Scientist: The target is a DUF2267 domain-containing protein from Pseudovibrio: MPQEYQLASQQYEAFLLDAMESMDLVTRNRTYTCVQATLLAFRNRLTAEQVLTFADTLPVVLRAIFTSGWSRDDFNPEFGTMEDWVADAKALRRLHNFSDDKTPAGVAKVLRRHVDLPHFEQVLQQIGPDAMQFWGFESTAEAEAS

The starting antibody Fv, numbered sequentially along each chain, is: VH: EVQLQESGPSLVKPSQTLSLTCSVTGDSIDDWYWSWIRKFPGNKLEYMGYIEANGSTYYHPSLKSRISITRDTSKNQYYLQLNSVTTEDTATYYCARGSLAYWGQGTSVTVSS VL: DIVLTQSPATLSVTPGDSVSLSCRASQSISKLLHWYQQKSHESPRLLIKYADQLMSGIPSRFSGSGSGTDFTLSINSVETEDFGMYFCQQSKKTLLTFGGGTKLEIK

Predicted starting complex, target first:
């Protein structure tokens, strides 16, 4: 069994504990829900090829969460603004009412600590400036206007 | 707003080690990866390398035998060491975040007897 | 290594003129070309990413174009604050490289 699969649970536990502390969340289940909602909101802005390329940047368990239930029909090419991303995250988890507008930004901060960040950034650059902004990199004037 | 500030000696003798510090405020160095760049007399810019939060590094191939980039999370600082300097290492040295959107002010270093 | 060649080396203009600065790459870098401004005694300032994406807070008189090997930075109606050095930089490869710069100076 490849080493990344052997370590997958430990890496996921480390990620969840970091996210709980960083985002001031009380339970693993609520933390999972915030992470999933953020990943799926981003996924909805990607083509099939982009989904696969981005998924490869993620730790194994997050990769599984990100790719689970994917449908080509979910694609929305308009990235939108931070408010739109928060709204999508809330809609994806409507059985769990989120009141924290900072969920995507909080998840982005934690995720950047748990990926190969230069490679992660390179993949996001290939997707575009909106993808860069989603994960907390510097904004462009065009991205802000949209 | 993230801010970076270089510090270290302005004069280093040939064959010695150049040591510089980048102090980061407004952001945690654990949240990004961090670069060193230098500008030679005559306006030539050279990317020297980076360090990631987990300590992994990348170095310019021509510098690999004498460069070291390290970090100290408790001080929110990262460092450049360049061994065995010559007068050709005279330059302004910059620290920068990741993909070079944010730069320090720069520190001028002269290598001279 | 990817070599970036900037031309001209110096460009002398009067405020109000419109100018174009050239950057040519030794191999295709798609749109992974970025532009910086550096004034005397200052650090470089990122103007444009991805050949044509204007950074937040940069005046709209700056624009970029190009893809592949040939790239252009344009300044429509140069202002006195625009004088200084301009560098292009590629991010296609891990070893980032810069052009030699174009000095924009007052005529």
């Amino acid at each position: 069994m490849p080493q990344e699969y052997q370590l997958a649970s430990q890496q996921y536990e480390a990620f969840l504990l970091d996210a709980m502390e960083s985002m001031d969340l009380v339970t693993r289940n609520r933390t999972y829900t915030c992470v999933q909602a953020t990943l799926l909101a981003f996924r909805n802005r990607l083509t099939a090829e982009q989904v696969l390329t981005f998924a490869d940047t993620l730790p194994v368990v997050l990769r599984a969460i990100f790719t689970s239930g994917w449908s080509r029909d979910d694609f929305n090419p308009e990235f939108g603004t931070m408010e739109d991303w928060v709204a999508d995250a809330k809609a994806l988890r409507r059985l769990h009412n989120f009141s924290d507008d900072k969920t995507p930004a909080g998840v982005a901060k934690v995720l950047r600590r748990h990926v190969d960040l230069p490679h992660f950034e390179q993949v996001l650059q290939q997707i575009g400036p909106d993808a860069m902004q989603f994960w907390g990199f510097e904004s462009t004037a065009e991205a802000e206007a949209s | 707003e993230v801010q970076l500030q270089e510090s270290g000696p302005s004069l280093v003798k040939p064959s010695q080690t150049l040591s510089l510090t980048c102090s980061v405020t407004g952001d945690s160095i654990d949240d990004w990866y961090w670069s060193w760049i230098r500008k030679f007399p005559g306006n030539k810019l050279e990317y020297m390398g980076y360090i990631e939060a987990n300590g992994s590094t990348y170095y310019h191939p021509s510098l690999k035998s004498r460069i070291s980039i390290t970090r100290d999370t408790s001080k929110n600082q990262y460092y450049l060491q360049l061994n065995s300097v010559t007068t050709e290492d005279t330059a302004t040295y910059y620290c920068a975040r990741g993909s070079l959107a944010y730069w320090g002010q720069g520190t001028s270093v002269t290598v001279s007897s | 290594d990817i070599v970036l060649t900037q031309s001209p080396a110096t460009l002398s203009v009067t405020p109000g003129d419109s100018v174009s600065l050239s950057c040519r790459a030794s191999q295709s870098i798609s749109k992974l070309l970025h532009w910086y401004q550096q004034k005397s005694h200052e650090s470089p300032r990122l103007l444009i990413k991805y050949a044509d994406q204007l950074m937040s807070g940069i005046p709209s008189r700056f624009s970029g174009s190009g893809s592949g090997t040939d790239f252009t930075l344009s300044i429509n109606s140069v202002e006195t604050e625009d004088f200084g050095m301009y560098f292009c930089q590629q991010s296609k490869k891990t070893l980032l490289t810069f052009g030699g710069g174009t000095k924009l100076e007052i005529k």

Colleague: The structures and effects on binding all come from a prediction model, so they are presumably sensible guesses, but none is measured.

Scientist: The first variant combines heavy S99A and light L54V. Heavy S99, in CDR-H3, hydrogen-bonds to target E121 and E138, while light L54, in CDR-L2, pairs backbone to backbone with target A141. What happens?

Colleague: The calculation strongly disfavors it and finds no reliable pose. Losing the serine hydroxyl is the likelier cause, since valine can still make a backbone bond, but the two effects aren't separated.

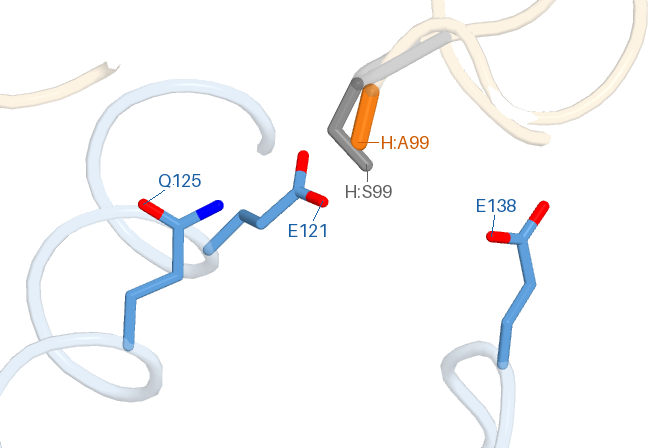
Heavy S99A is shown with target E121, Q125 and E138, with the old side chain gray, the new one orange and target residues blue. Each close-up shows one of several predicted models, with close polar atoms joined by dashes; a bond that most other predictions lack is treated as absent in the text.

Scientist: What about light T94K, in CDR-L3, where threonine has no steady contact with the target?

Colleague: It is a poorer predicted binder, with an uncertain placement that the contacts don't explain. The starting design remains the template, the one we build on and compare against.

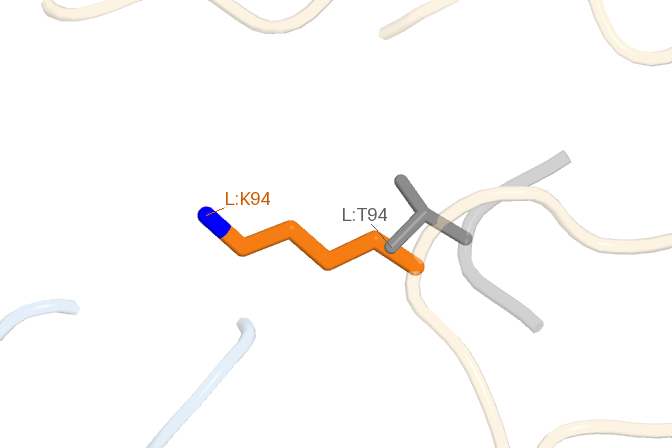
Light T94K is shown, with no target residue close enough to draw.

Scientist: Next come heavy Y33T and light M55E. The CDR-H1 tyrosine lies against target L117, P118 and E121 and hydrogen-bonds to E121. The CDR-L2 methionine rests on target E138 and T140.

Colleague: The pair is heavily disfavored, with no convincing pose. Threonine probably can't replace the ring, and glutamate may repel target E138. Either could be responsible.

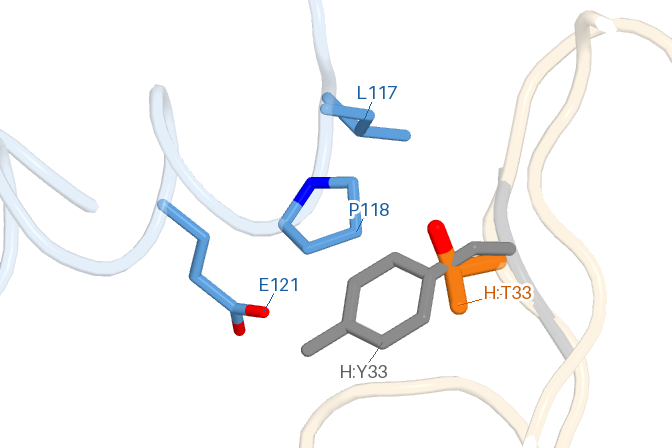
Heavy Y33T is laid onto the template's pose beside target L117, P118 and E121.

Scientist: Heavy E52, in CDR-H2, touches target P118 and sits near the like charge of target D116. How does heavy E52N do?

Colleague: It is a much poorer predicted binder, and the model can't place it reliably. Removing the charge evidently isn't sufficient; the shorter side chain may give up useful packing.

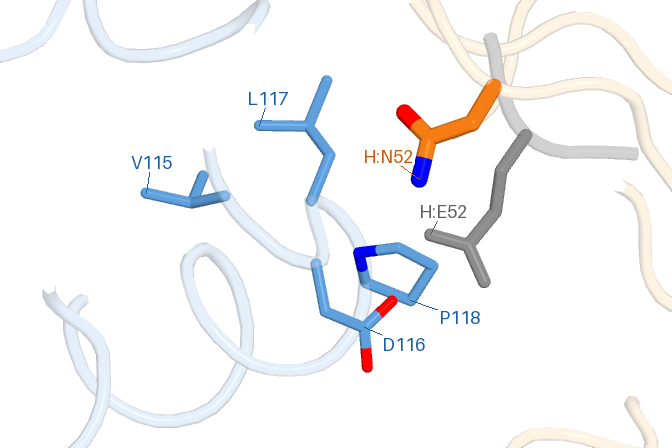
Heavy E52N is shown with target V115, D116, L117 and P118.

Scientist: And heavy Y33V alone, replacing the tyrosine that meets target L117, P118 and E121?

Colleague: The calculation disfavors it by a wide margin, leaving no trustworthy pose. Valine is hydrophobic, but the site probably needs the ring's reach, its hydroxyl, or both.

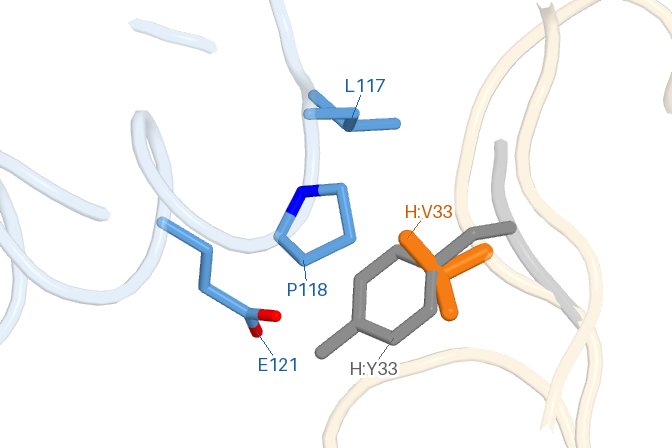
Heavy Y33V is overlaid on the template's pose near target L117, P118 and E121.

Scientist: Light Y50, in CDR-L2, lies against target Q125 and P129. What does light Y50I do?

Colleague: It gives a better predicted binder and becomes the template. Isoleucine keeps both contacts, while light L32 gains one with target Q126 and light Q53 loses one with target T140. The smaller side chain may let the light chain settle more comfortably against the helical surface.

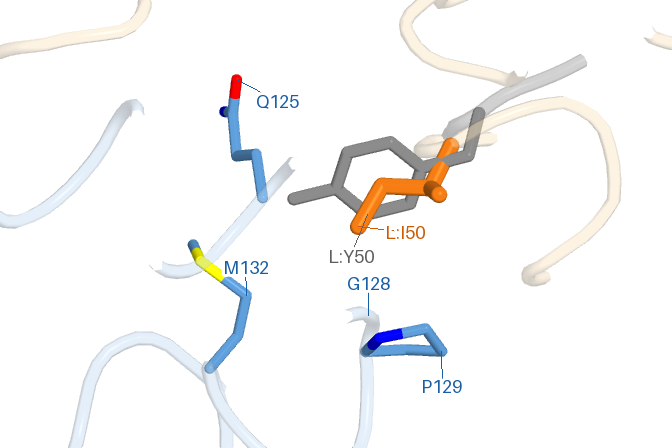
Light Y50I is shown with target Q125, G128, P129 and M132.

Scientist: Then heavy A101E, in CDR-H3? The alanine touches target E138 in the starting design but has no steady contact in this template.

Colleague: That variant is strongly disfavored and has no dependable pose. A larger, acidic side chain near target E138 plausibly brings repulsion or crowding.

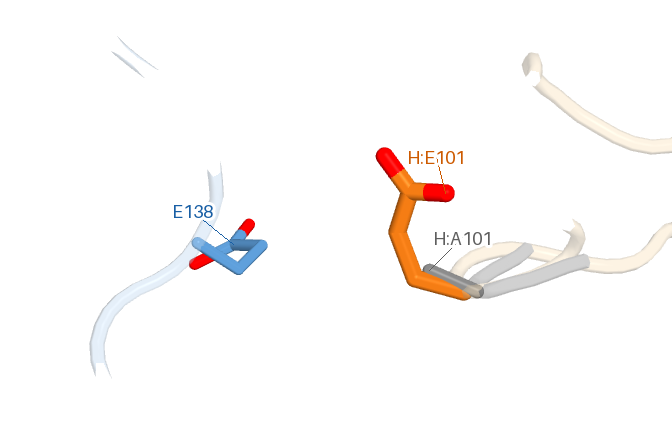
Heavy A101E is shown beside target E138.

Scientist: Light K49, a framework residue, forms a salt bridge with target E138. How does light K49L fare?

Colleague: Predicted binding is far poorer, and the placement becomes uncertain. Leucine offers neither a charge nor a side-chain hydrogen bond, so it probably suits this acidic loop badly.

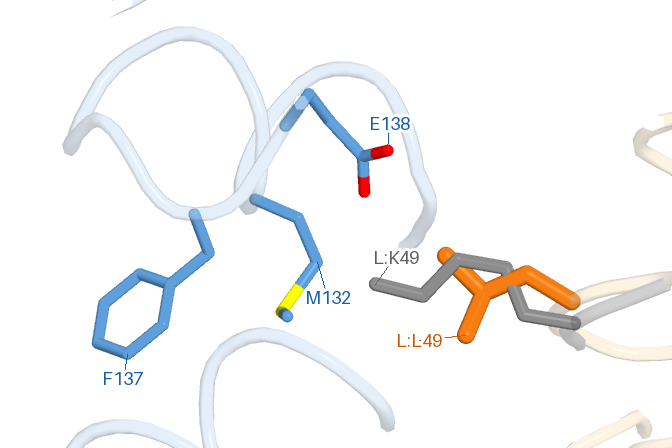
Light K49L is laid onto the template's pose with target M132, F137 and E138.

Scientist: What does heavy Y33V do on the current template? The tyrosine still touches target L117 and P118 and hydrogen-bonds to E121.

Colleague: Again it is heavily disfavored, without a reliable pose. Light Y50I apparently doesn't compensate for losing those contacts.

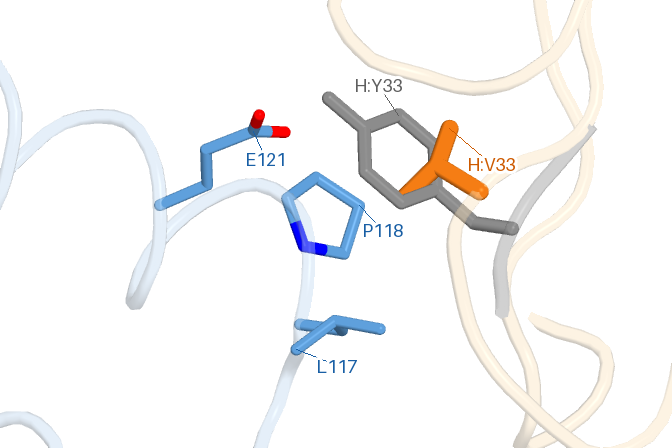
Heavy Y33V is superposed on the current template's pose beside target L117, P118 and E121.

Scientist: Light H34, in CDR-L1, only grazes target Q125. What about light H34S?

Colleague: The calculation is about indifferent, so the template keeps histidine. Serine makes no lasting contact, which suggests that the glancing touch contributes little.

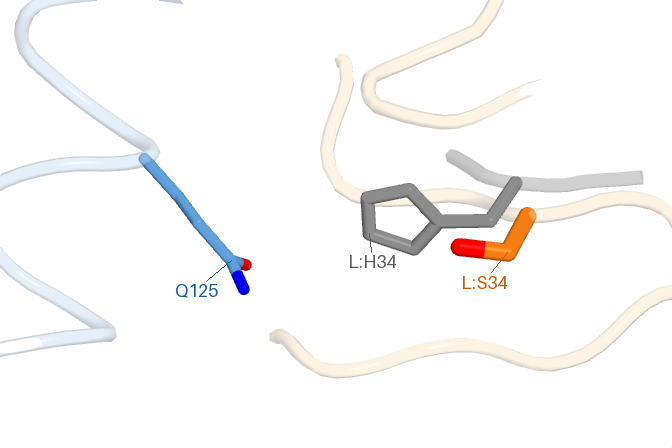
Light H34S is shown near target Q125.

Scientist: Heavy Y33W puts a different aromatic where tyrosine meets target L117, P118 and E121. How does that compare?

Colleague: It is a far poorer predicted binder, with no settled pose. Tryptophan is bulkier and lacks the hydroxyl. Taken with the smaller replacements, this suggests that the site wants tyrosine's particular shape and its bond to target E121.

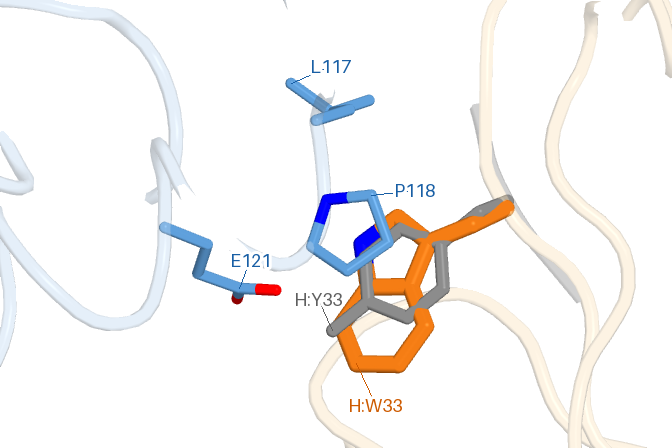
Heavy Y33W is laid onto the template's pose with target L117, P118 and E121.

Scientist: Now light L32F comes with light T94K. The CDR-L1 leucine rests against target Q125 and Q126, and the threonine has no regular partner.

Colleague: The calculation disfavors the pair. The pose shifts, with phenylalanine against target Q122 and Q126 and lysine making no steady contact. Light S91 trades its hydrogen bond to target Q125 for one from its backbone to target Q122. The larger ring may drive that shift, but neither mutation can be blamed alone.

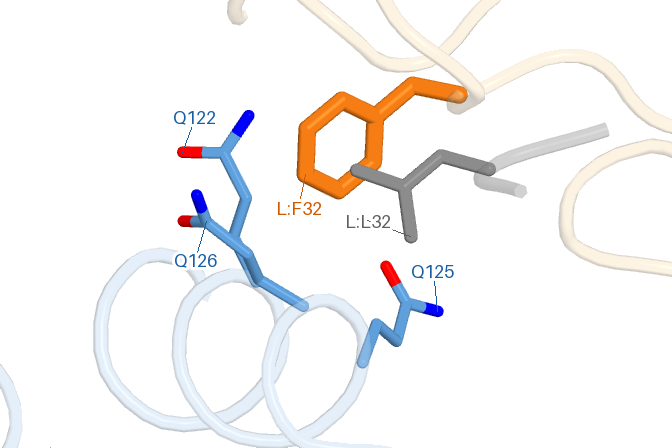
Light L32F is shown with target Q122, Q125 and Q126.

Scientist: And light H34Y, at the histidine that just brushes target Q125?

Colleague: It is a much poorer predicted binder and can't be placed with confidence. Since serine is tolerated, the likely trouble is too little room for tyrosine.

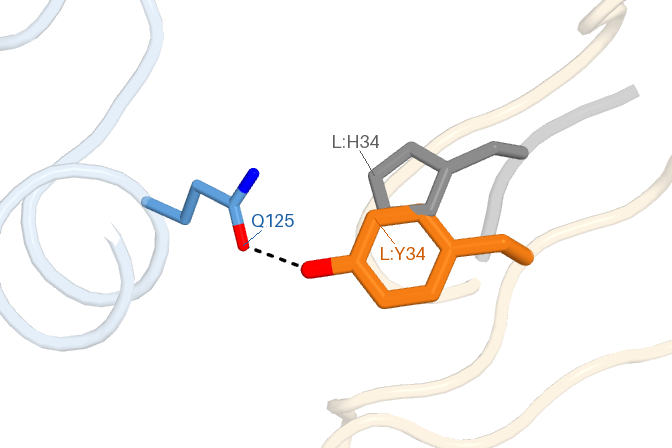
Light H34Y is shown beside target Q125.

Scientist: Heavy Y50D and heavy E52D come together in CDR-H2. Both original residues touch target P118, and the glutamate lies near target D116. What is the result?

Colleague: The variant is strongly disfavored, with no clear pose. It probably strips packing from target P118 while adding negative charge near D116, though each mutation's share is unknown.

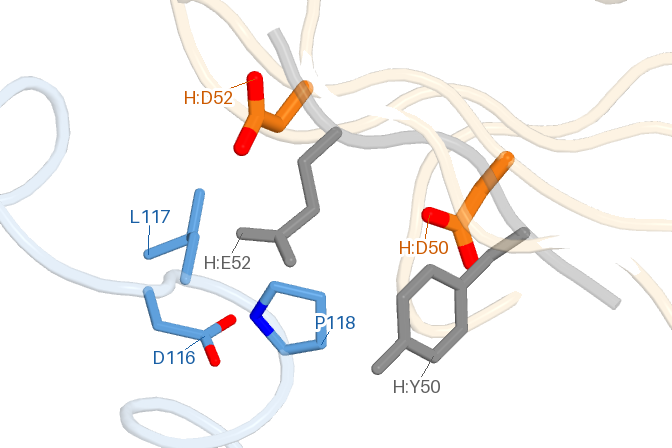
Heavy Y50D and E52D are shown with target D116, L117 and P118.

Scientist: What about light T94K alone on the template carrying light Y50I? The threonine still has no steady contact.

Colleague: Here the calculation favors it, and it joins the template. Lysine has no steady contact either, so the contacts don't explain the gain. The same mutation is disfavored in the starting design, so its effect seems to depend on the rest of the sequence.

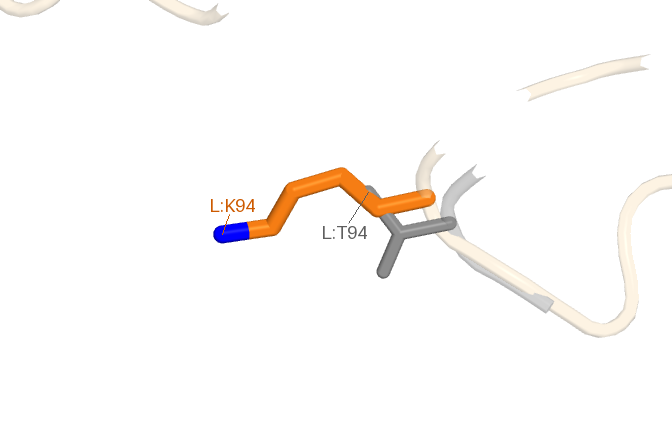
Light T94K appears with no target residue near enough to be drawn.

Scientist: Light L54 both leans on target A141 and shares a backbone hydrogen bond with it. How does light L54F do?

Colleague: Predicted binding is essentially unchanged, and leucine stays. Phenylalanine keeps the backbone bond but loses the packing, which suggests that this side-chain contact matters little.

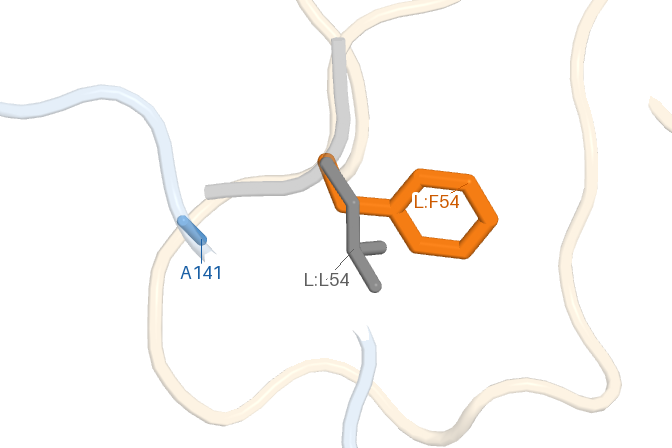
Light L54F is shown with target A141.

Scientist: Next, heavy E52Q is paired with light L32F. The glutamate touches target P118 near D116, and the leucine touches target Q125 and Q126.

Colleague: This is a better predicted binder, and both mutations enter the template. Glutamine hydrogen-bonds to the backbone of target V115 and L117 and rests against L117, while phenylalanine meets target Q122 and Q126.

Elsewhere, the backbone of heavy D30 gains a hydrogen bond to target R113, heavy D31 moves its salt bridge from target R113 to R112, and heavy W32 reaches target G136. Light K49 loses its salt bridge to target E138, and light S91 its bond to target Q125.

Glutamine plausibly removes the repulsion while keeping a reach that asparagine lacks. Light L32F and T94K are disfavored without it, which points toward heavy E52Q, but whether it helps without the phenylalanine is untested.

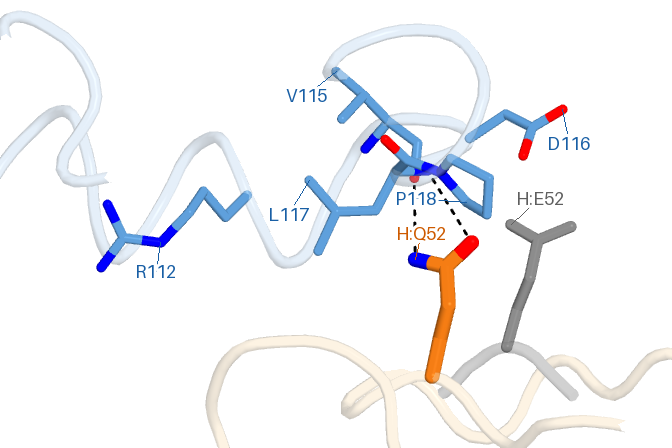
Heavy E52Q is shown with target R112, V115, D116, L117 and P118.

Scientist: Which design is best overall?

Colleague: The one carrying heavy E52Q with light L32F, Y50I and T94K. It is a far better predicted binder than the start, with a confidently modelled interface. Its sequence is: VH: EVQLQESGPSLVKPSQTLSLTCSVTGDSIDDWYWSWIRKFPGNKLEYMGYIQANGSTYYHPSLKSRISITRDTSKNQYYLQLNSVTTEDTATYYCARGSLAYWGQGTSVTVSS VL: DIVLTQSPATLSVTPGDSVSLSCRASQSISKFLHWYQQKSHESPRLLIKIADQLMSGIPSRFSGSGSGTDFTLSINSVETEDFGMYFCQQSKKKLLTFGGGTKLEIK

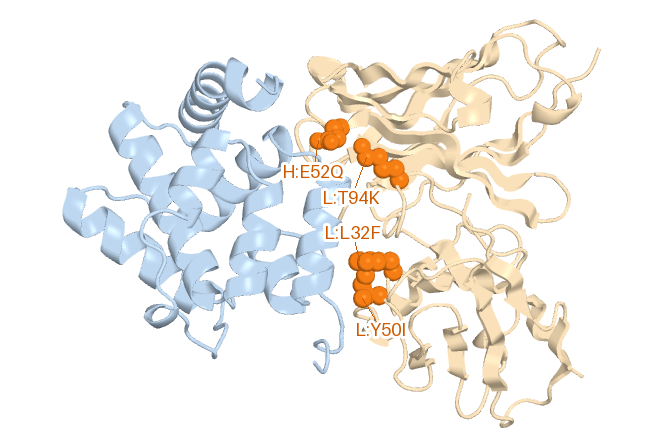
The final complex is shown with the target pale blue, the binder pale orange and side chains that differ from the start as orange spheres.

Scientist: So what does this target want from a binder?

Colleague: The predictions favor tyrosine at heavy 33, covering target L117 and P118 and bonding to E121. Beside it, heavy Y50 touches target P118 and the hydroxyl of heavy S99 bonds to E121, though neither is mutated alone. At heavy 52, in the company of light F32, they favor a neutral amide long enough to reach the target backbone. Heavy D31 and W32, both untested, offer an acid and a ring to target R112.

On the light chain, they favor isoleucine over tyrosine at 50, against target Q125. Lysine at light 94 forms a salt bridge with target D116 in the final model, but its benefit depends on context. Target E138 appears to want basic partners: it ends with a salt bridge to heavy R97 and a hydrogen bond from light K49 to its backbone.

The predictions argue against smaller or larger residues at heavy 33, short side chains at heavy 52, leucine at light 49, extra bulk at light 34, and new acids near target E138 or, less certainly, D116.